# Shaping a nanobody against a bacterial acyl-CoA thioesterase

The target is a bacterial acyl-CoA thioesterase, an enzyme that hydrolyses acyl-CoA to a free acid and coenzyme A. The binding site comprises its N-terminal strand, two helical stretches and adjoining loop residues.

Target sequence: MIQNTLPIRVRYADTDKMGVSYYANYFKWFEAGRTEMLRDTGLPYAEIEKEGVALPVTEAHCKYRKPARYDELIRVISRLKEFPRASLRIDYEVFNETGELIAEGYTMHAFINAAGKPVKPPHIFLETLRRFFSDTSRG

Starting nanobody (VHH): QLQLVESGGGLVQAGGSMRLSCAASGSSSPKIMGWHRQAPGKQRELVAAIGYRLLILDDSVKGRFTISRDNTKNTVYLQMNSLKVEDTAVYYCARFTPDARDQVDYWGQGTQVTVSS

Predicted complex (target, then binder):
């Protein structure tokens, strides 16, 4: 399992008049979390794209438990729990400054080529991630 | 040149706890450090690692092992709780650099952990 923790300051631009974040902003925060998780493993998205492979989101889910308010420092925890095979699943938890769980969710991603057809994950993607998984948890 | 020094291994009964330490010495801070283990007749496998914002944990030790870092001492700790006989192995401290996409850059000498039933 790979986990990344990304602190994010809730900005004025993310909130309504009452200082509460619009619900769709959680998906931007999930994207920030998974982007930095992959970067920290040595696999920034730009390197994957150089292989002619895109990683579109095919499913996104967020369960909202508590509001995120203007100027709060939230923590986005992104988890890659399983070594990827045909698809990529990333799970998320969001905590406020007091350690309360305010949201949780997941995203599912496909690997596609420039023609929009499903492909296997690129070799560079699998090679980079294999060193963070045991042989029994890798395919 | 980086040197990795493990300590804290030994003999423990099943259900017990043990804490491993790995001190890194050298001119630069390690980016990712952690432990692999090698049981008799098996290949070396990743147990846990910690980086800047990154935490890696093998599923076999989830909920039982905790990895932490003290950056002021350049030391990484593995707290092992609820130990099982199958946790018996030589535990190696390791460092690797994700930016270079290299394998493990440096290995420690290893420390034996033996869990008796």
């Amino acid at each position: 399992m790979i986990q990344n923790t990304l602190p994010i300051r809730v900005r004025y631009a993310d909130t309504d008049k009452m200082g509460v974040s619009y619900y769709a902003n959680y998906f931007k925060w999930f994207e920030a979390g998974r982007t930095e998780m992959l970067r920290d493993t040595g696999l920034p998205y730009a390197e994957i794209e150089k292989e002619g492979v895109a990683l579109p989101v095919t499913e996104a889910h967020c369960k909202y438990r508590k509001p995120a308010r203007y100027d709060e420092l939230i923590r986005v925890i992104s988890r890659l729990k399983e070594f990827p095979r045909a698809s990529l699943r990333i799970d998320y938890e969001v905590f406020n400054e007091t350690g309360e769980l305010i949201a949780e969710g997941y995203t599912m991603h496909a690997f596609i080529n420039a023609a929009g057809k499903p492909v296997k994950p690129p070799h560079i993607f699998l090679e980079t991630l294999r060193r963070f998984f045991s042989d029994t948890s890798r395919g | 040149q980086l040197q990795l020094v493990e300590s804290g291994g030994g003999l423990v009964q099943a259900g017990g706890s043990m804490r491993l330490s790995c001190a890194a010495s050298g001119s630069s801070s390690p980016k990712i450090m952690g432990w692999h283990r090698q049981a008799p007749g098996k290949q070396r496998e990743l147990v846990a690692a910690i980086g800047y914002r990154l935490l890696i944990l093998d599923d076999s030790v989830k909920g039982r092992f905790t990895i932490s870092r003290d950056n002021t001492k350049n030391t990484v700790y593995l707290q092992m709780n609820s130990l099982k006989v199958e946790d018996t192995a030589v535990y190696y401290c390791a460092r690797f650099t994700p930016d270079a996409r290299d394998q493990v850059d440096y290995w420690g000498q290893g420390t034996q952990v033996t869990v008796s039933s």

All structures and binding effects here are computed predictions, not experimental measurements. Residues are numbered sequentially along each chain, without an antibody numbering scheme, and belong to the binder unless marked as the target's. Each trial makes one or more swaps in the reference, the best design so far, and is compared with it.

## Trial 1: R101->Y

In CDR3, R101 forms a salt bridge with target E47 and rests against target I124. What happens with a neutral aromatic side chain here?

Result: Predicted affinity decreases, and R101 stays. Y101 only grazes target F132, while R53 gains a backbone hydrogen bond to target N4. That bond probably does not make up for the arginine's lost contacts.

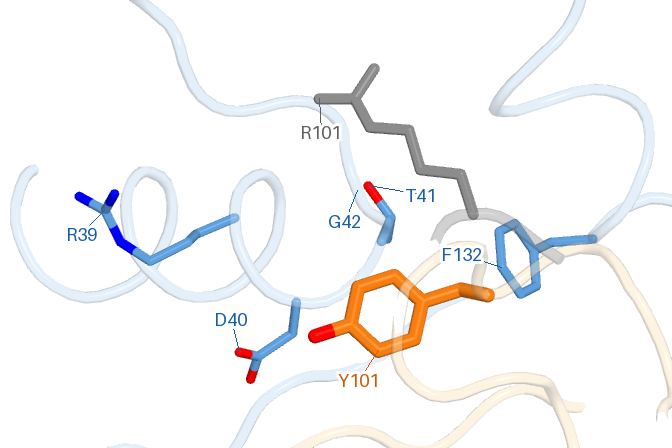
R101->Y, with the old binder laid onto the new pose, shows the old side chain in gray, the new in orange, and target R39, D40, T41, G42 and F132 in blue. These views use one predicted model apiece and draw its polar contacts as dashes; the discussion ignores those that don't recur across predictions.

## Trial 2: R53->E

R53 in CDR2 makes a backbone-to-backbone hydrogen bond with target T5 and lies against target L6. What does reversing its charge do?

Result: The swap is predicted to diminish binding greatly and is dropped. No reliable pose emerges, so new contacts cannot be read. Glutamate may be a poor substitute for arginine near the acidic target residues E36 and D40.

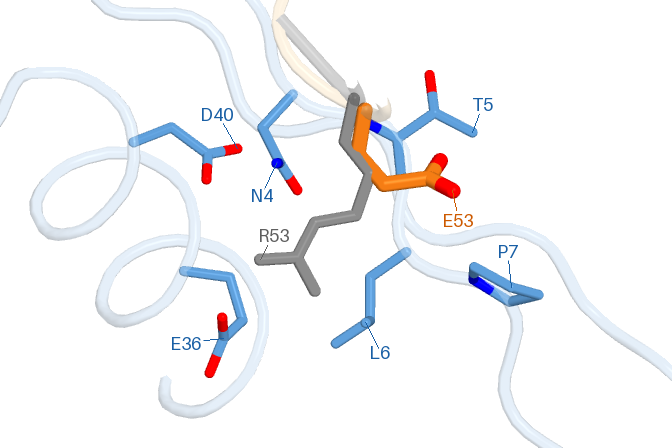
R53->E is shown with target T5, L6, E36 and D40.

## Trial 3: I56->F

I56 in CDR2 nestles against two hydrophobic target residues, I2 and F132. How does a phenyl ring fare in its place?

Result: The variant scores far below the reference, so I56 remains. The complex cannot be modelled with confidence. One possibility is that this spot needs a shape that a flat ring cannot supply.

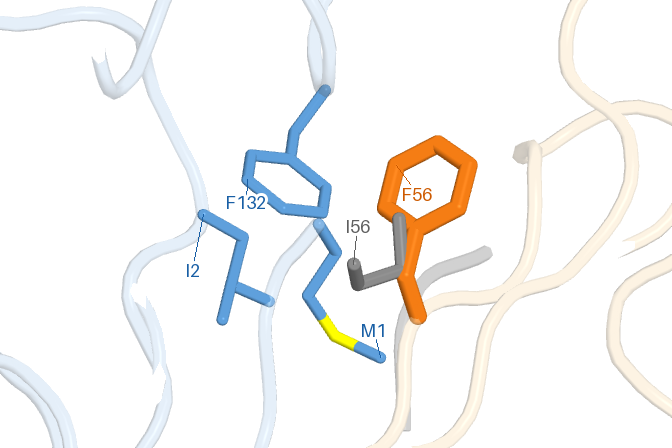
I56->F appears beside target M1, I2 and F132.

## Trial 4: I56->L

Leucine matches isoleucine in size but branches one carbon farther from the backbone. Does that matter where I56 meets target I2 and F132?

Result: Predicted affinity decreases sharply, and the reference is unchanged. Again there is no dependable pose. Hydrophobicity and volume seem insufficient, and isoleucine's branch at the beta carbon, which favors an extended backbone, may be important.

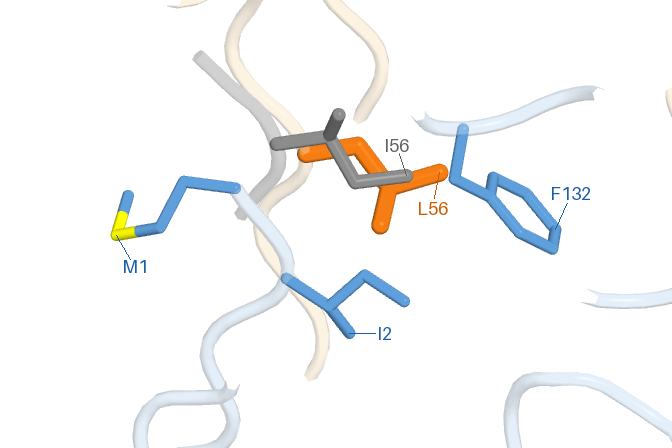
I56->L is drawn with target M1, I2 and F132.

## Trial 5: L57->E and Q103->L

L57 in CDR2 pairs its backbone with that of target M1, while Q103 in CDR3 just brushes target R131. What follows from making the first acidic and the second hydrophobic?

Result: The pair is predicted to boost binding, and both swaps enter the reference. E57 keeps the backbone hydrogen bond, and L103 now packs against target R131, plausibly along the nonpolar part of its side chain. That packing could explain the gain, but neither swap is tested alone.

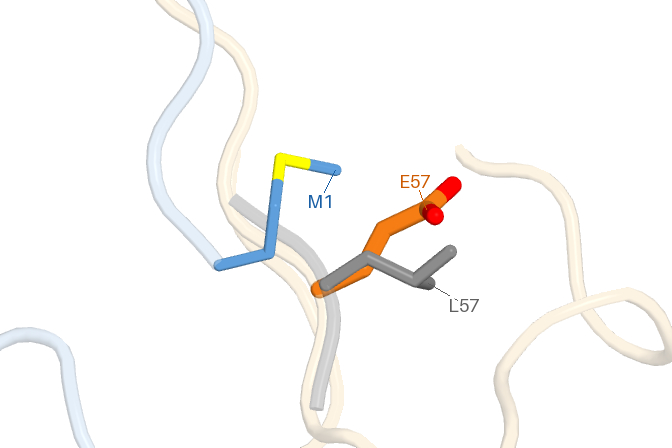
L57->E is shown next to target M1.

## Trial 6: L55->N

L55 in CDR2 both leans on target Q3 and shares a backbone-to-backbone hydrogen bond with it. What is the effect of a polar asparagine?

Result: This design scores far below the reference, and L55 is kept. No trustworthy pose is available to explain why. Asparagine is less hydrophobic and less inclined to form strands, so it may undermine both the packing and the backbone pairing.

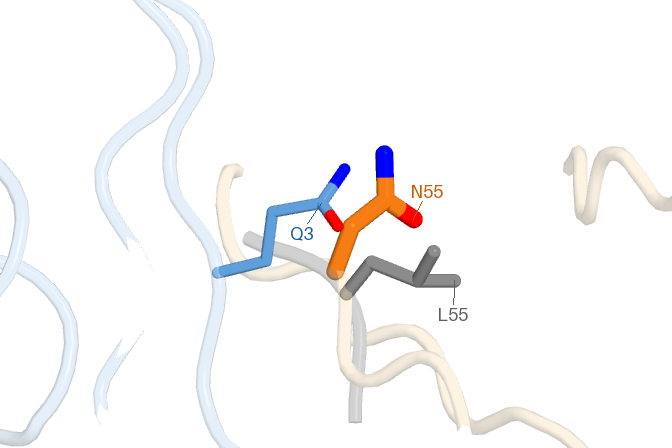
L55->N appears with target Q3.

## Trial 7: I32->P

I32 in CDR1 sits against target F132. How does the design respond to proline, whose ring restricts the backbone?

Result: Predicted affinity decreases, so the swap is discarded. P32 has no lasting contact with the target. L54 also loses its packing against target I2 and T41, and T97 loses a backbone hydrogen bond to target R131. Proline may alter the local backbone and how it supports the neighboring loops.

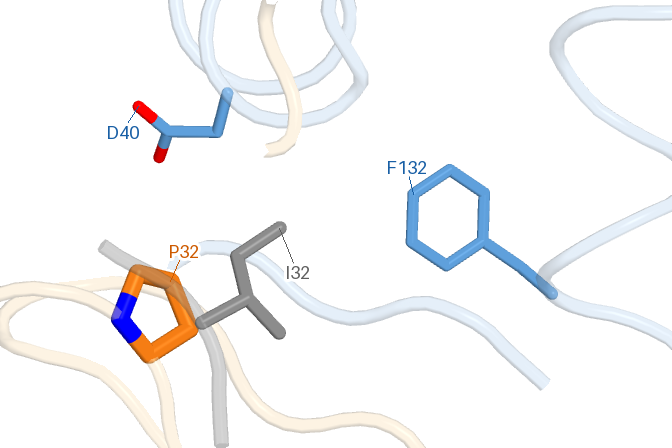
I32->P is drawn with target D40 and F132.

## Trial 8: I56->Y

Tyrosine offers a ring with a hydrogen-bonding hydroxyl. What does it do where I56 contacts target I2 and F132?

Result: It is predicted to diminish binding severely, and I56 stays. As with phenylalanine and leucine, the binder cannot be placed reliably, which supports the idea that side-chain shape matters here.

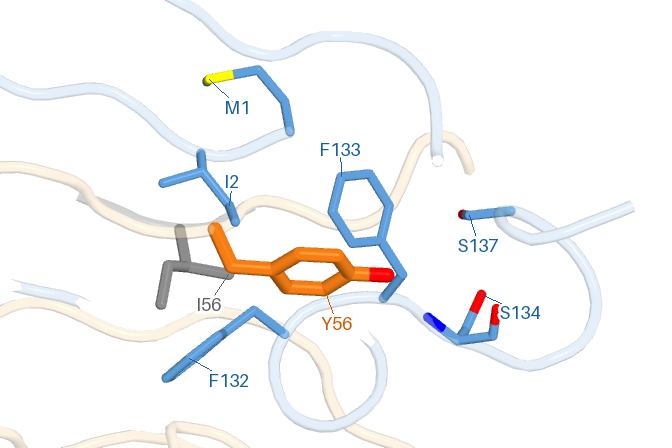
I56->Y, laid onto the earlier design's pose, is shown with target M1, I2, F132, F133, S134 and S137.

## Trial 9: I32->L

I32 packs against target F132. What comes of moving its branch point while keeping its size and hydrophobicity?

Result: Predicted affinity increases, and L32 joins the reference. L32 itself only skims target F132, but R53 gains packing against target E36 and a salt bridge with target D40, and L103 reaches target F132. In exchange, R53 stops packing against target L6, L54 leaves target I2, and T97 loses its backbone hydrogen bond to target R131. The benefit appears indirect, perhaps from the loops settling differently on the target.

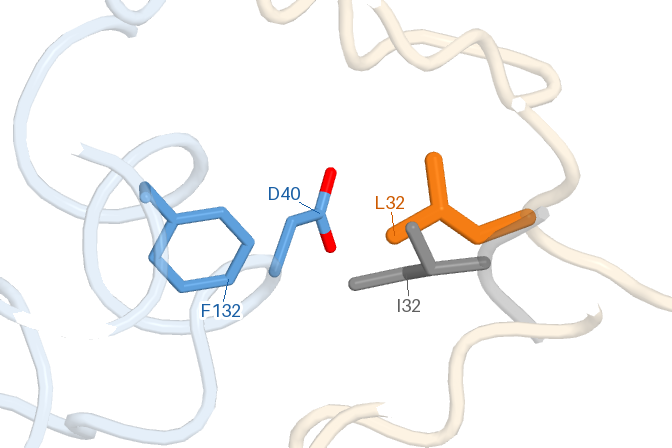
I32->L appears with target D40 and F132.

## Trial 10: I56->V and A100->P

I56 touches target I2 and F132, and A100 in CDR3 makes a backbone hydrogen bond to target R131. What if the first is shortened and the second stiffened?

Result: The variant scores below the reference, and neither swap is kept. V56, beta-branched like isoleucine, retains both contacts, while P100 trades the hydrogen bond for packing against target T128. L32 and F96 gain packing against target F132, as does L54 against target I2. However, P98 loses its contacts with target T41 and R131, and L103 leaves target F132. A rearranged CDR3 may be the cost, though this trial cannot separate the swaps.

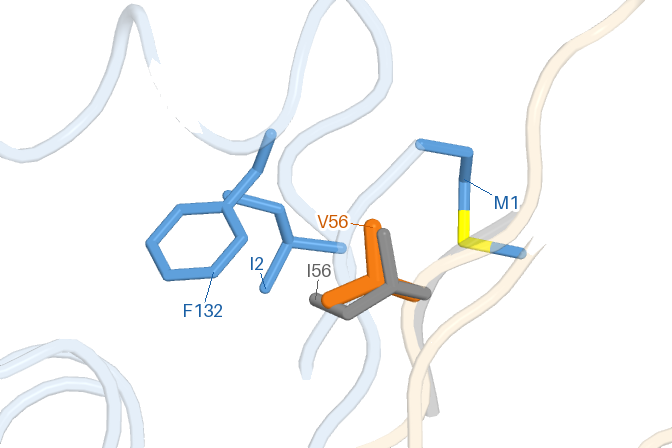
I56->V is shown with target M1, I2 and F132.

## Trial 11: P98->T and D99->N

In CDR3, P98 rests on target T41 and makes a backbone hydrogen bond to target R131, while D99 scarcely reaches target G42. What happens without the proline ring and the negative charge?

Result: Predicted affinity decreases steeply, and both swaps are dropped. T98 holds no stable contact, and L103 loses target F132. N99 gains a backbone hydrogen bond to target R131, and E57 packs against target M1. Proline may have been holding the loop in shape, but either swap could be responsible.

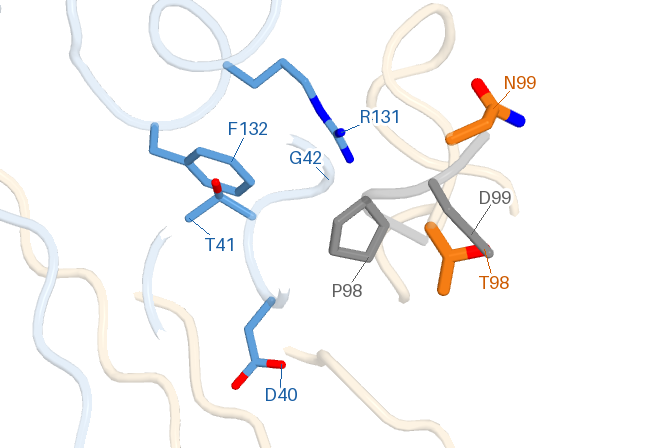
P98->T and D99->N are drawn with target D40, T41, G42, R131 and F132.

## Trial 12: A100->P

A100 hydrogen-bonds through its backbone to target R131. What does proline do here on its own?

Result: The swap is predicted to diminish binding, so A100 remains. P100 again lies against target T128 and lacks the hydrogen bond. P98 loses its packing with target T41, and L103 with target F132, although L32, R53 and L54 gain packing with target F132, L6 and I2, respectively. Proline's restricted geometry and missing amide hydrogen probably suit this part of CDR3 poorly.

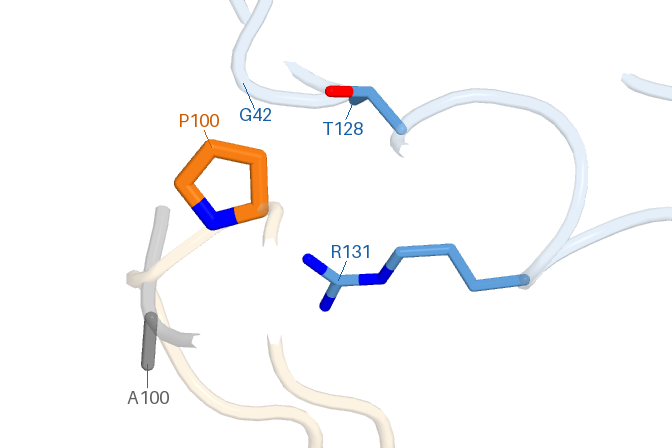
A100->P, with the old binder laid onto the new pose, appears beside target G42, T128 and R131.

## Trial 13: F96->I and A100->P

F96 in CDR3 has no persistent target contact in the reference, while A100 has its backbone hydrogen bond to target R131. How does a smaller hydrophobic residue at 96 combine with proline at 100?

Result: The combination scores below the reference and is set aside. I96 grazes target R131 and F132, and P100 grazes target T128 and R131. L32 and L54 gain packing, and T97 gains a backbone hydrogen bond to target R131. Yet P98 again leaves target T41 and L103 leaves target F132. These losses accompany every P100 variant, suggesting that the proline drives them.

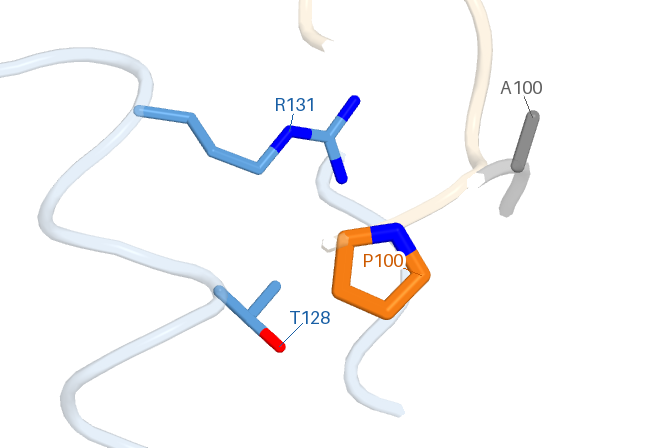
A100->P is shown with target T128 and R131, with the old binder laid onto the new pose.

## Trial 14: R53->K and R101->S

R53 now forms salt bridges with target E36 and D40 while pairing with the backbone of target T5. R101 makes only glancing contact with target R131. How do lysine at 53 and a small serine at 101 compare?

Result: Together they are predicted to diminish binding greatly, and both arginines stay. No credible pose is found. Lysine keeps the charge but may miss the multiple hydrogen bonds of arginine's guanidinium group, although the serine could also be at fault.

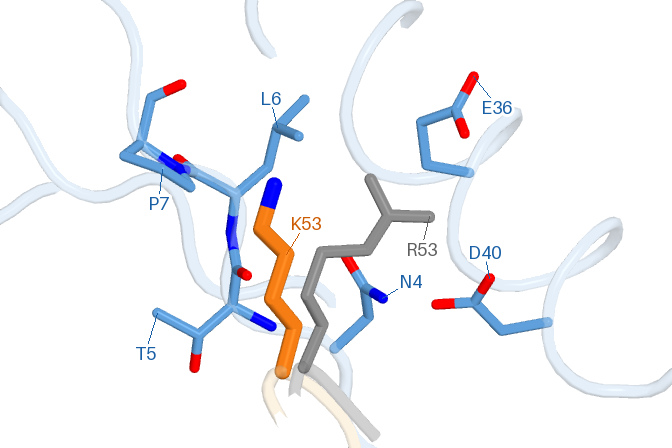
R53->K, laid onto the earlier design's pose, appears with target T5, L6, E36 and D40.

## Trial 15: T97->W

T97 in CDR3 lightly touches target R131. What difference does a bulky tryptophan make?

Result: Predicted affinity decreases, and T97 is retained. W97 gains a backbone hydrogen bond to target R131, so the contacts do not explain the decline.

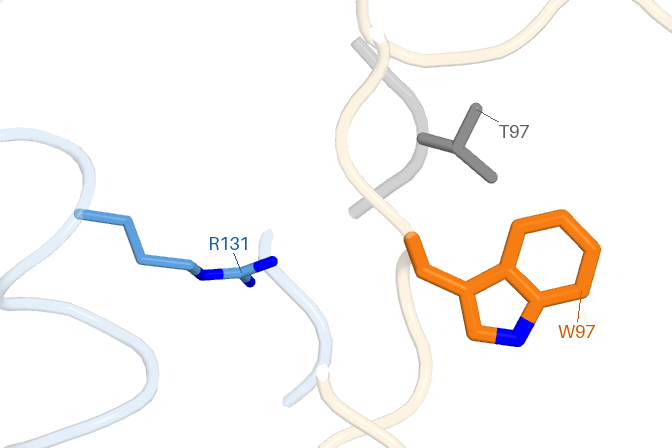
T97->W is drawn beside target R131.

## Trial 16: L103->T

L103 lies against target R131 and F132. How does the shorter, more polar threonine fare?

Result: It scores below the reference, which keeps L103. T103 only just reaches target R131, and P98 loses its backbone hydrogen bond to that residue. Leucine's nonpolar reach probably helps seat CDR3 on this helix.

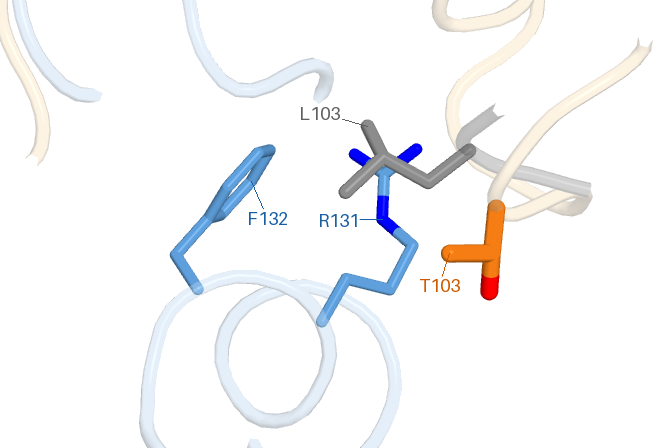
L103->T is shown with target R131 and F132.

## The final design: I32->L, L57->E and Q103->L

The best design is the reference established in trial 9. It scores far above the starting nanobody, and its interface is predicted with moderate confidence.

Final sequence: QLQLVESGGGLVQAGGSMRLSCAASGSSSPKLMGWHRQAPGKQRELVAAIGYRLLIEDDSVKGRFTISRDNTKNTVYLQMNSLKVEDTAVYYCARFTPDARDLVDYWGQGTQVTVSS

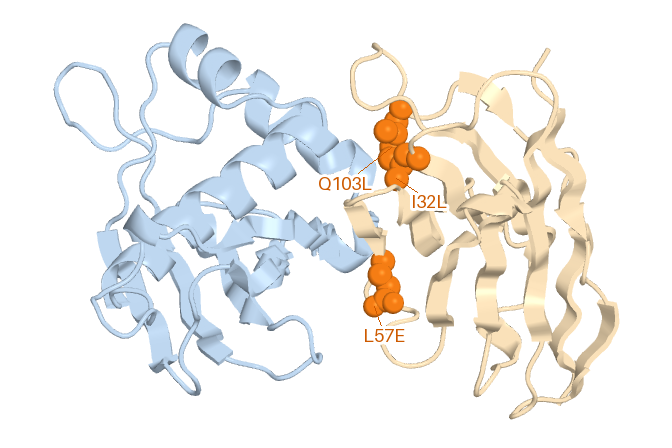
The final complex shows the target in pale blue and the binder in pale orange, with the changed side chains L32, E57 and L103 as orange spheres.

## What this target wants from a binder

The predictions favor a CDR2 that runs along the target's N-terminal strand, with R53, L55 and E57 pairing through their backbones with target T5, Q3 and M1. Side chains still matter. Arginine is favored at 53, facing target E36 and D40, and leucine at 55, whereas 57 accommodates leucine or glutamate. Position 56 seems to need a compact, beta-branched hydrophobic residue against target I2 and F132, with isoleucine the best supported. L54 against target D40 and T41, D58 bonded to target S134, and framework L46 against target F132 add contacts that no swap tests.

In CDR3, the predictions favor P98 and A100, which make backbone hydrogen bonds to target R131, and a hydrophobic L103 spanning target R131 and F132. In CDR1, leucine is preferred at 32, apparently for its effect on other contacts.

The largest predicted losses come from glutamate at 53, asparagine at 55, and leucine or an aromatic residue at 56, along with the pairs P98->T with D99->N and R53->K with R101->S. The predictions also disfavor proline at 32 or 100, tryptophan at 97, tyrosine at 101 and threonine at 103.